User: The target is a DUF7426 family protein from Brachybacterium massiliense: MKDLSAFAADTLDINLGRGRKVSIDPPSAADGAKLAALVTLGAAVATNDVNDGVNAIAQNLLKDLDTEGLHRLAVGDAYDTMLEQGWPGKDVETVCTYATYYWTFGEDTADQILESREKGPRGKLRRRGRN

The starting binder is a nanobody, numbered sequentially along its chain: QVQLQESGGGLVQAGGSLRLSCTVSGRLTSISAIGWFRQAAGKGREFVAAMNWSDGTTYHTDSVKGRFTISKDSAKNTMYLQMNSLKPEDTAVYYCAHGYVLFGELLPQVVANWGQGTQVTVSS

This is the structural model for those sequences.
Amino acid sequence: MKDLSAFAADTLDINLGRGRKVSIDPPSAADGAKLAALVTLGAAVATNDVNDGVNAIAQNLLKDLDTEGLHRLAVGDAYDTMLEQGWPGKDVETVCTYATYYWTFGEDTADQILESREKGPRGKLRRRGRN
Amino acid sequence: QVQLQESGGGLVQAGGSLRLSCTVSGRLTSISAIGWFRQAAGKGREFVAAMNWSDGTTYHTDSVKGRFTISKDSAKNTMYLQMNSLKPEDTAVYYCAHGYVLFGELLPQVVANWGQGTQVTVSS
């Protein structure tokens, strides 16, 4: 049996401080594809470049999606951890946004997206005590 | 499938007011938004205002901000557009629309379903 364990995807571990910690499993191939499609939709909307093909794909992805489904797509079972611990909605949205870009493009892009929204002191450094 | 029925259009003099209604039936989710677009003669449809159906967050295009107010009556599943200080430039067919909010942002170019439209005419 070939051992490829050194190349397996790892969890994304997030610490917002004050006891708010969560580990996010890598998404399935299917969920990863849905995340990528949603990010692509966001980019197309932001540039006013929504065509019939993008609209059809978006509607098929969105037709039965709700907030729980969207969060679970982005962070999997970590959503249950955040609910059980009573996380503020803003923190849930921050983690879901970060995870979405992290799984789609990697850490550097996810850090850049988060930094551009917060105007922090430095790129990858925490603004509010996050590690 | 979400169904949308508009009412309340008509003829009004400039400076006047009009309230549009949109009755919503069918399955909405917590990422659904209900809102209004308008189409003047010879132009494309443009976004006017919307509300995230679950949390009530509102969105307005700049040209109507302060003059138009969007609200809902959850008991009647009805969305309202209160249009005040109407101008001839507001003359259009107004469409109710079912759209989406993702990660806190409205997606006004992605519309799942449209109403049939109601004419608003603002005379000089």
């Amino acid at each position: 049996m070939k051992d490829l364990s050194a190349f397996a995807a790892d969890t994304l571990d997030i610490n917002l401080g004050r006891g708010r910690k969560v580990s996010i499993d890598p998404p399935s191939a299917a969920d990863g594809a849905k995340l990528a499609a949603l990010v692509t939709l966001g980019a197309a909307v932001a540039t006013n470049d929504v065509n019939d093909g993008v609209n059809a794909i978006a509607q098929n992805l969105l037709k039965d999606l709700d907030t729980e489904g969207l969060h679970r797509l982005a962070v999997g079972d970590a959503y249950d951890t955040m609910l059980e611990q009573g996380w503020p909605g803003k923190d849930v949205e921050t983690v879901c946004t970060y995870a979405t870009y992290y799984w789609t493009f990697g850490e550097d892009t996810a850090d850049q997206i988060l930094e551009s929204r917060e105007k922090g002191p430095r790129g990858k450094l925490r603004r509010r005590g996050r590690n | 499938q979400v169904q949308l029925q508009e009412s309340g259009g008509g003829l009004v003099q400039a400076g006047g007011s009009l309230r549009l209604s949109c009755t919503v039936s069918g399955r909405l989710t917590s990422i659904s938004a209900i809102g209004w677009f308008r189409q003047a003669a010879g132009k494309g449809r443009e976004f006017v205002a919307a509300m995230n159906w679950s949390d009530g967050t509102t969105y307005h295009t700049d040209s109507v901000k302060g003059r138009f107010t969007i609200s809902k009556d959850s008991a009647k599943n009805t969305m309202y557009l209160q249009m005040n200080s109407l101008k001839p430039e507001d003359t259009a067919v107004y469409y109710c629309a079912h759209g989406y909010v993702l990660f806190g942002e409205l997606l006004p170019q992605v519309v799942a379903n449209w109403g049939q439209g109601t004419q608003v005419t603002v005379s000089s």

All structures and outcomes here are computed predictions, unverified by measurement.

Is binding preserved in the Ile31Thr, Tyr100Asp mutant?

Reply: No, predicted binding is reduced. In the parent, Ile31 in CDR1 rests against target Leu65 and Asp66, and Tyr100 in CDR3 against target Leu62. The mutant has no reliable placement. Smaller, more polar side chains probably suit these leucines poorly, though either swap could be responsible.

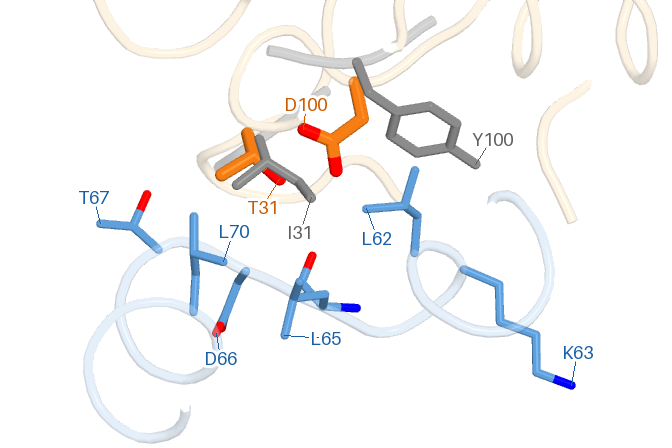
Ile31Thr and Tyr100Asp overlaid on the parent's pose near target Leu62 and Leu65, with old side chains gray, new ones orange and target residues blue. Each close-up shows one of several predicted models, with close polar atoms joined by dashes; a bond that most other predictions lack is treated as absent in the text.

User: Does Thr29Met make the binder stick better?

Reply: No, it makes predicted binding worse. Thr29 in CDR1 hydrogen-bonds to the backbone of target Leu65 and touches Asp66. Methionine has no hydroxyl for that bond, which may explain why the mutant's position is uncertain.

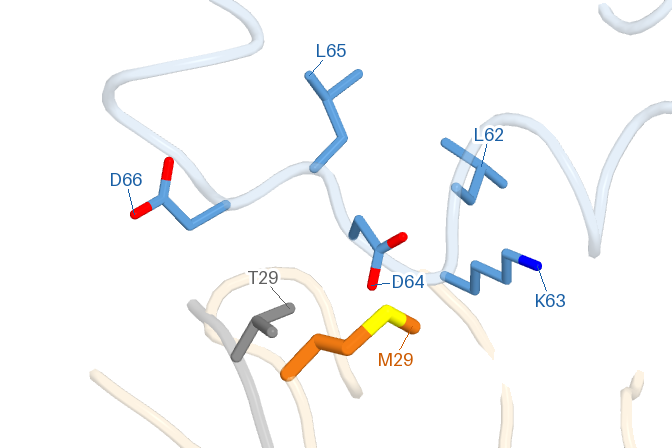
Thr29Met beside target Asp64, Leu65 and Asp66.

User: Is Ser30Thr with Ile31Thr a help, a hindrance, or neither?

Reply: A predicted hindrance, so the starting design remains the parent. Its Ser30 hydrogen-bonds to target Thr67, while its Ile31 lies against the preceding loop. The mutant cannot be placed confidently. Added branching at 30 or lost hydrophobic surface at 31 might disturb the fit.

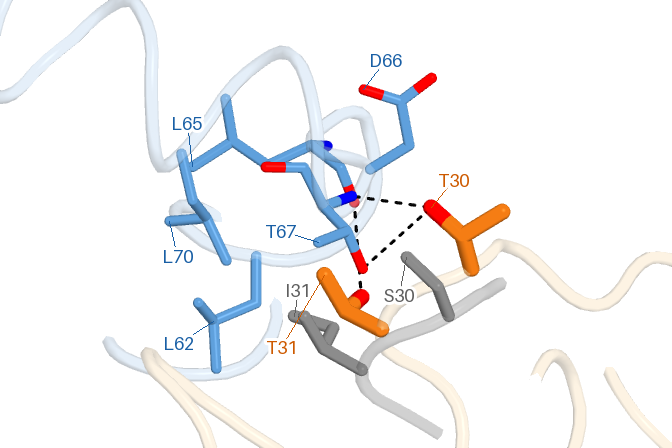
Ser30Thr and Ile31Thr near target Leu65, Asp66 and Thr67.

User: Does Pro108Asp improve affinity?

Reply: Yes, predicted affinity improves, and this mutant becomes the parent. Pro108 in CDR3 only grazes target Val45, whereas aspartate forms a salt bridge with target Arg126. Pairing opposite charges plausibly supplies the gain.

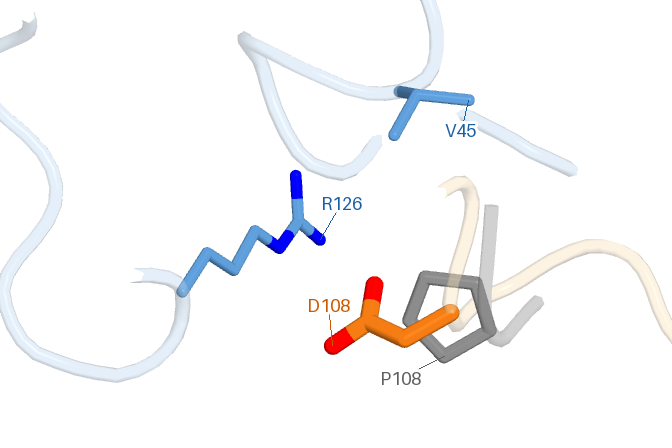
Pro108Asp with target Val45 and Arg126.

User: True or false: Glu105Gln with Val110Ile costs some binding.

Reply: False; it gains predicted binding, and both CDR3 swaps carry forward. Val110 contacts only target Ala58, while the longer isoleucine also reaches Leu41, Val50 and Asn55. Binder residue 105 loses its charge and goes from skimming target Arg117, Pro121 and Arg126 to skimming Gly42, Val45 and Ala46. Fuller hydrophobic packing is a reasonable explanation, but the swaps act together here.

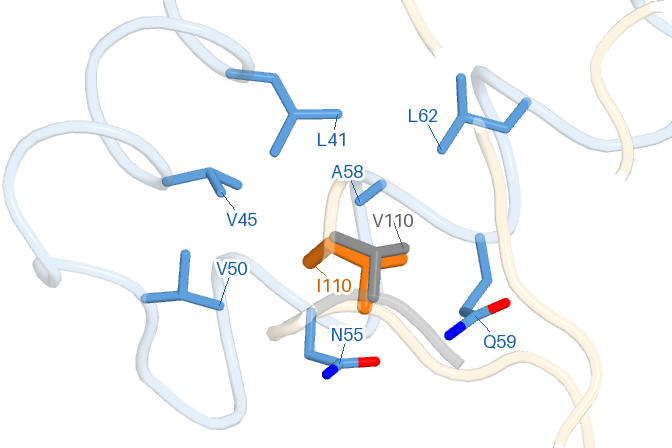
Val110Ile among target Leu41, Val50, Asn55 and Ala58.

User: Identify the impact of Leu107Ile on binding strength.

Reply: Computed binding strength decreases. Leu107 in CDR3 spans Leu41 and Val45 on a target helix, but isoleucine keeps only Val45. Binder Leu102 and Phe103 also lose target Leu38 and Thr100, respectively. Branching nearer the backbone seems to fit less well, despite a new hydrogen bond from binder Tyr100 to target Gln59.

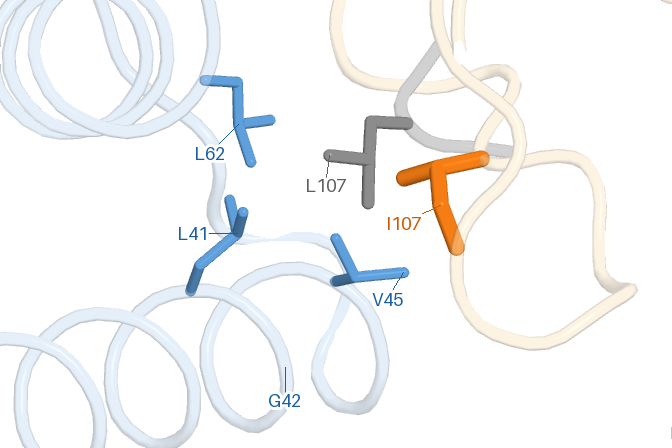
Leu107Ile beside target Leu41 and Val45.

User: Is binding preserved in the Ile110Phe mutant?

Reply: No, predicted binding is greatly reduced, and no dependable pose emerges. Ile110 nestles among target Leu41, Val50, Asn55 and Ala58, where a rigid aromatic ring is probably too bulky.

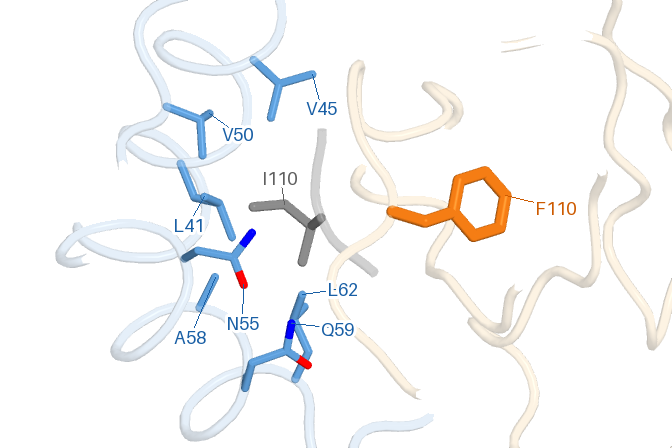
Ile110Phe overlaid on the parent's pose among target Leu41, Val50 and Ala58.

User: Do Ser30Glu and Phe103Tyr make the binder stick better?

Reply: No, they make modelled binding far worse. Glu30 touches target Asp66 but gives up serine's hydrogen bonds to Thr67. In CDR3, Phe103 contacts target Leu38, Val39, Leu70 and Thr100. Tyrosine adds a hydrogen bond to Thr100, but loses Leu38, Val39 and a backbone bond to target Arg117. Either set of losses could matter.

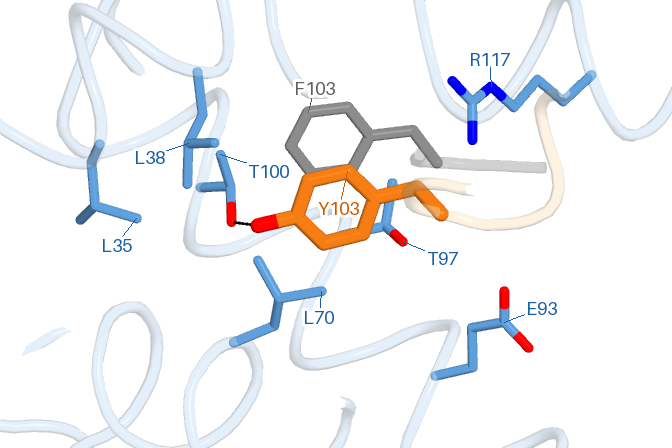
Phe103Tyr near target Leu38, Leu70 and Thr100.

User: What is your verdict on Leu107Ile with Ile110Val?

Reply: A hindrance to predicted binding. Both positions lose target Leu41, leaving Ile107 with only target Val45 and Val110 with only target Ala58. Thinner hydrophobic coverage is the likely cost, although Leu107Ile is unfavorable alone, so valine's share is unclear.

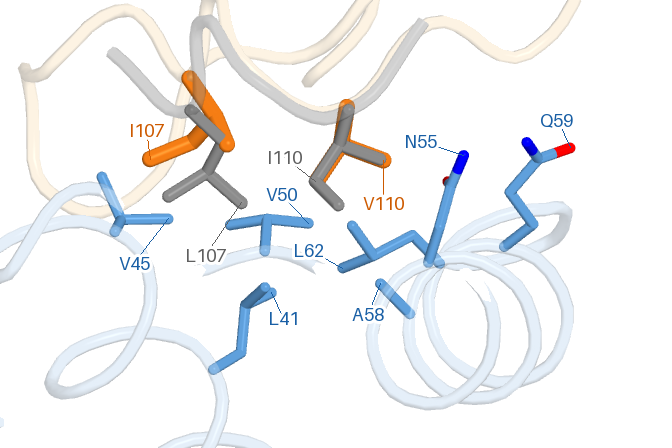
Leu107Ile and Ile110Val near target Leu41, Val45 and Ala58.

User: Does Gln105Glu with Asp108Pro improve affinity?

Reply: No, predicted affinity drops sharply. Both positions touch the target only lightly before and after, and Asp108 no longer shows its salt bridge in this parent. However, binder Gln109 loses its hydrogen bonds to the backbone of target Val45 and Val50, suggesting an indirect effect on CDR3's shape.

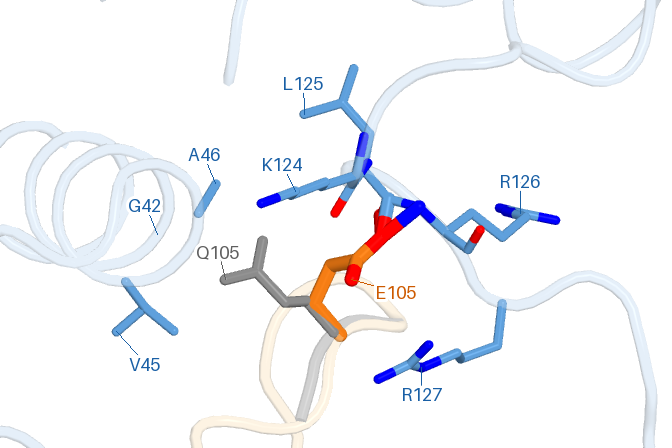
Gln105Glu with target Gly42, Val45, Lys124 and Arg126.

User: True or false: Ser30Ala costs some binding.

Reply: True, much of the predicted binding is lost. Alanine still touches target Thr67 and bonds to it through its own backbone, but lacks serine's hydrogen-bonding hydroxyl. The salt bridge from binder Arg27 to target Asp64 also disappears, along with some nearby packing. That hydroxyl appears to help position CDR1.

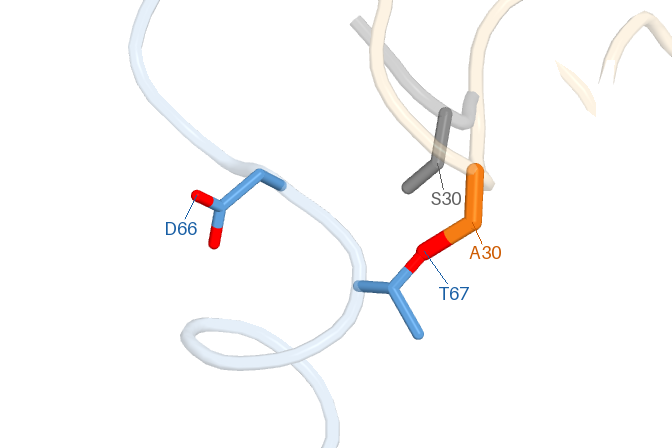
Ser30Ala beside target Asp66 and Thr67.

User: Identify the impact of Phe103Asp with Gln109Leu.

Reply: Computed binding strength decreases greatly, leaving no trustworthy pose. Aspartate puts a charge where Phe103 meets target Leu38, Val39 and Leu70. Leucine lacks the amide that suits Gln109 to hydrogen bonding with target Asn48 and the nearby backbone. Both look chemically mismatched, but their effects cannot be separated.

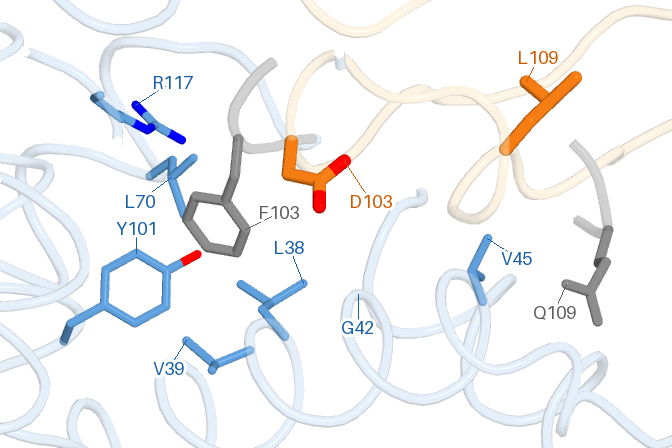
Phe103Asp and Gln109Leu overlaid on the parent's pose near target Leu38, Val45 and Leu70.

User: Is binding preserved with Leu102Ala and Asp108Ser?

Reply: No, predicted binding is much reduced. Leu102 bridges target Leu38 and Leu70, while alanine reaches only Leu70, and Ser108 makes no lasting contact. The binder shifts, gaining some contacts but losing those from its Leu107 and Gln109 to target Val45. Lost bulk at 102 or altered loop shape at 108 may unseat CDR3.

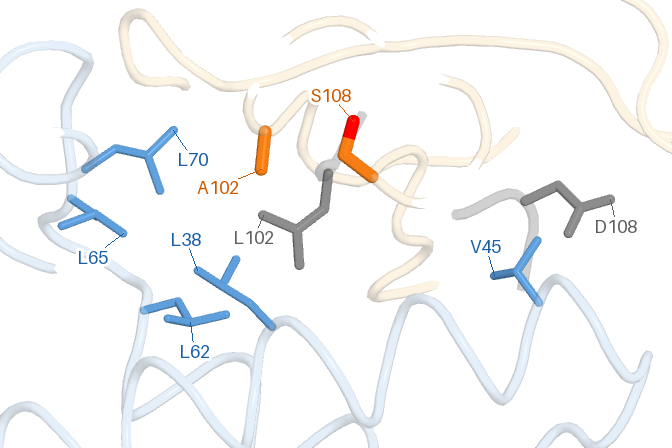
Leu102Ala and Asp108Ser with target Leu38, Val45 and Leu70.

User: Do Tyr100Arg and Phe103Tyr make the binder stick better?

Reply: No, modelled binding is far worse, and the placement is uncertain. Arginine brings a charge where Tyr100 meets target Leu62, and tyrosine adds a hydroxyl to Phe103's largely nonpolar site. Added polarity may be the problem, though neither swap is tested alone.

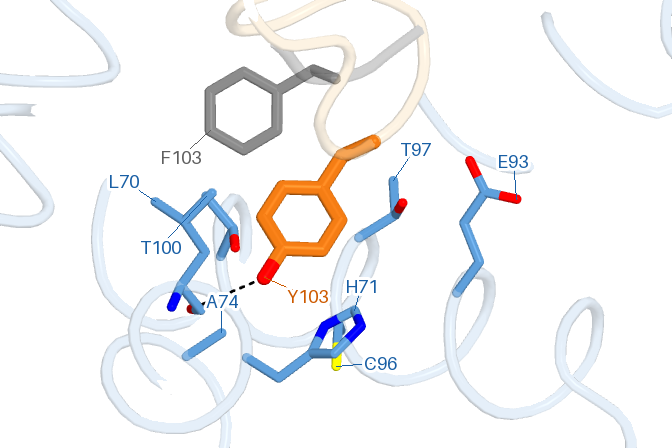
Phe103Tyr near target Leu70, Thr97 and Thr100.

User: Is Gln109Glu a help, a hindrance, or neither?

Reply: A predicted hindrance. Glutamate still lies against target Asn48 and Val50, but the hydrogen bonds to target Val45, Asn48, Val50 and Asn55 vanish. Glutamine's amide can donate hydrogen bonds to backbone carbonyls and a carboxylate cannot, which probably explains the difference.

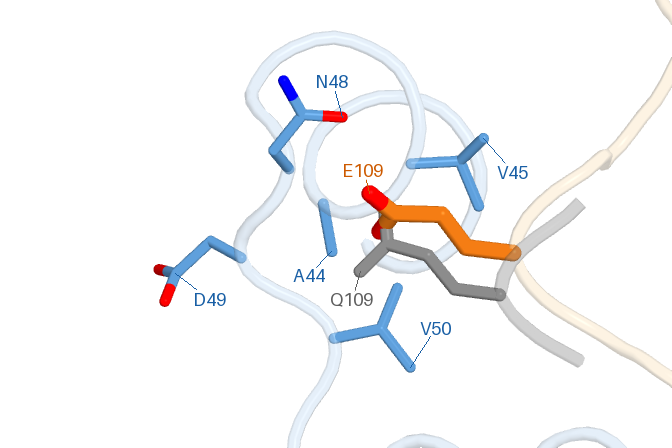
Gln109Glu beside target Val45, Asn48 and Val50.

User: Does Asn52Ser with Gly99Leu improve affinity?

Reply: Yes, predicted affinity improves, and both swaps are kept. Neither position 52 in CDR2 nor 99 in CDR3 contacts the target consistently before or after, and binder Gln109 even loses its bond to the backbone of target Val50. The contacts do not explain this gain.

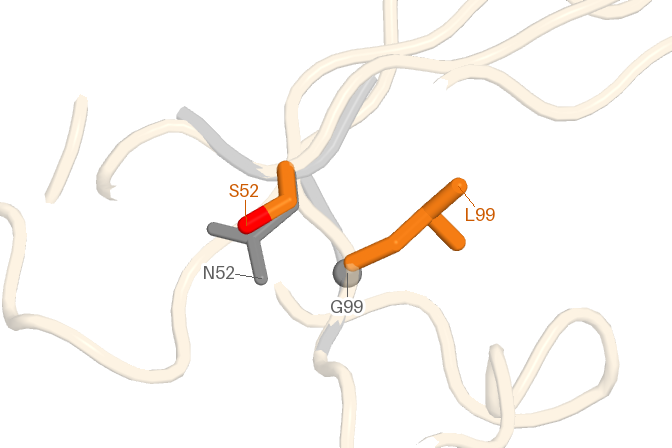
Asn52Ser and Gly99Leu, with no target residue close enough to draw.

User: Which design is best overall, and what does this target want?

Reply: The best carries Asn52Ser, Gly99Leu, Glu105Gln, Pro108Asp and Val110Ile. It is predicted to bind far better than the start, with moderate confidence in its interface.

Its sequence is: QVQLQESGGGLVQAGGSLRLSCTVSGRLTSISAIGWFRQAAGKGREFVAAMSWSDGTTYHTDSVKGRFTISKDSAKNTMYLQMNSLKPEDTAVYYCAHLYVLFGQLLDQIVANWGQGTQVTVSS

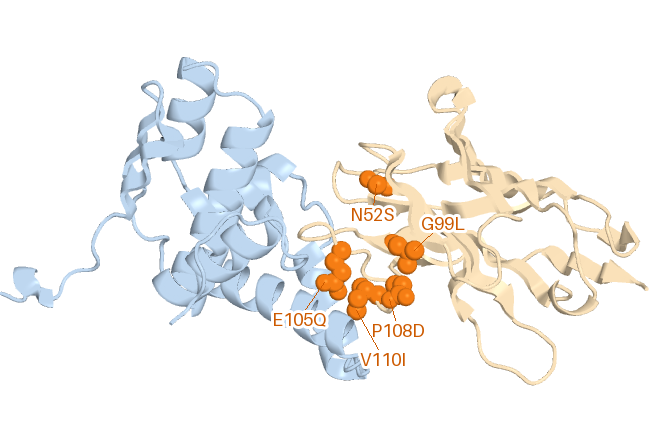
The final complex, with the target pale blue, the binder pale orange and changed side chains as orange spheres.

The predictions favor a CDR3 that covers the target's hydrophobic helix surfaces: binder Tyr100 on target Leu62, binder Leu102 and Phe103 on target Leu38 and Leu70, and binder Leu107 and Ile110 around target Leu41. Shape matters, with leucine preferred over isoleucine at 107 and isoleucine over phenylalanine at 110.

They also favor hydrogen-bond donors: small hydroxyl side chains at binder 29 and 30 for target Leu65 and Thr67, and a neutral amide at binder 109 for target Val45 and Asn48. The binder pairs Gln105 with Asp108 and Ser52 with Leu99 are favored despite little direct contact. The swaps to avoid are those that remove the donors, shrink or overfill the hydrophobic contacts, or put charge against the target's leucines.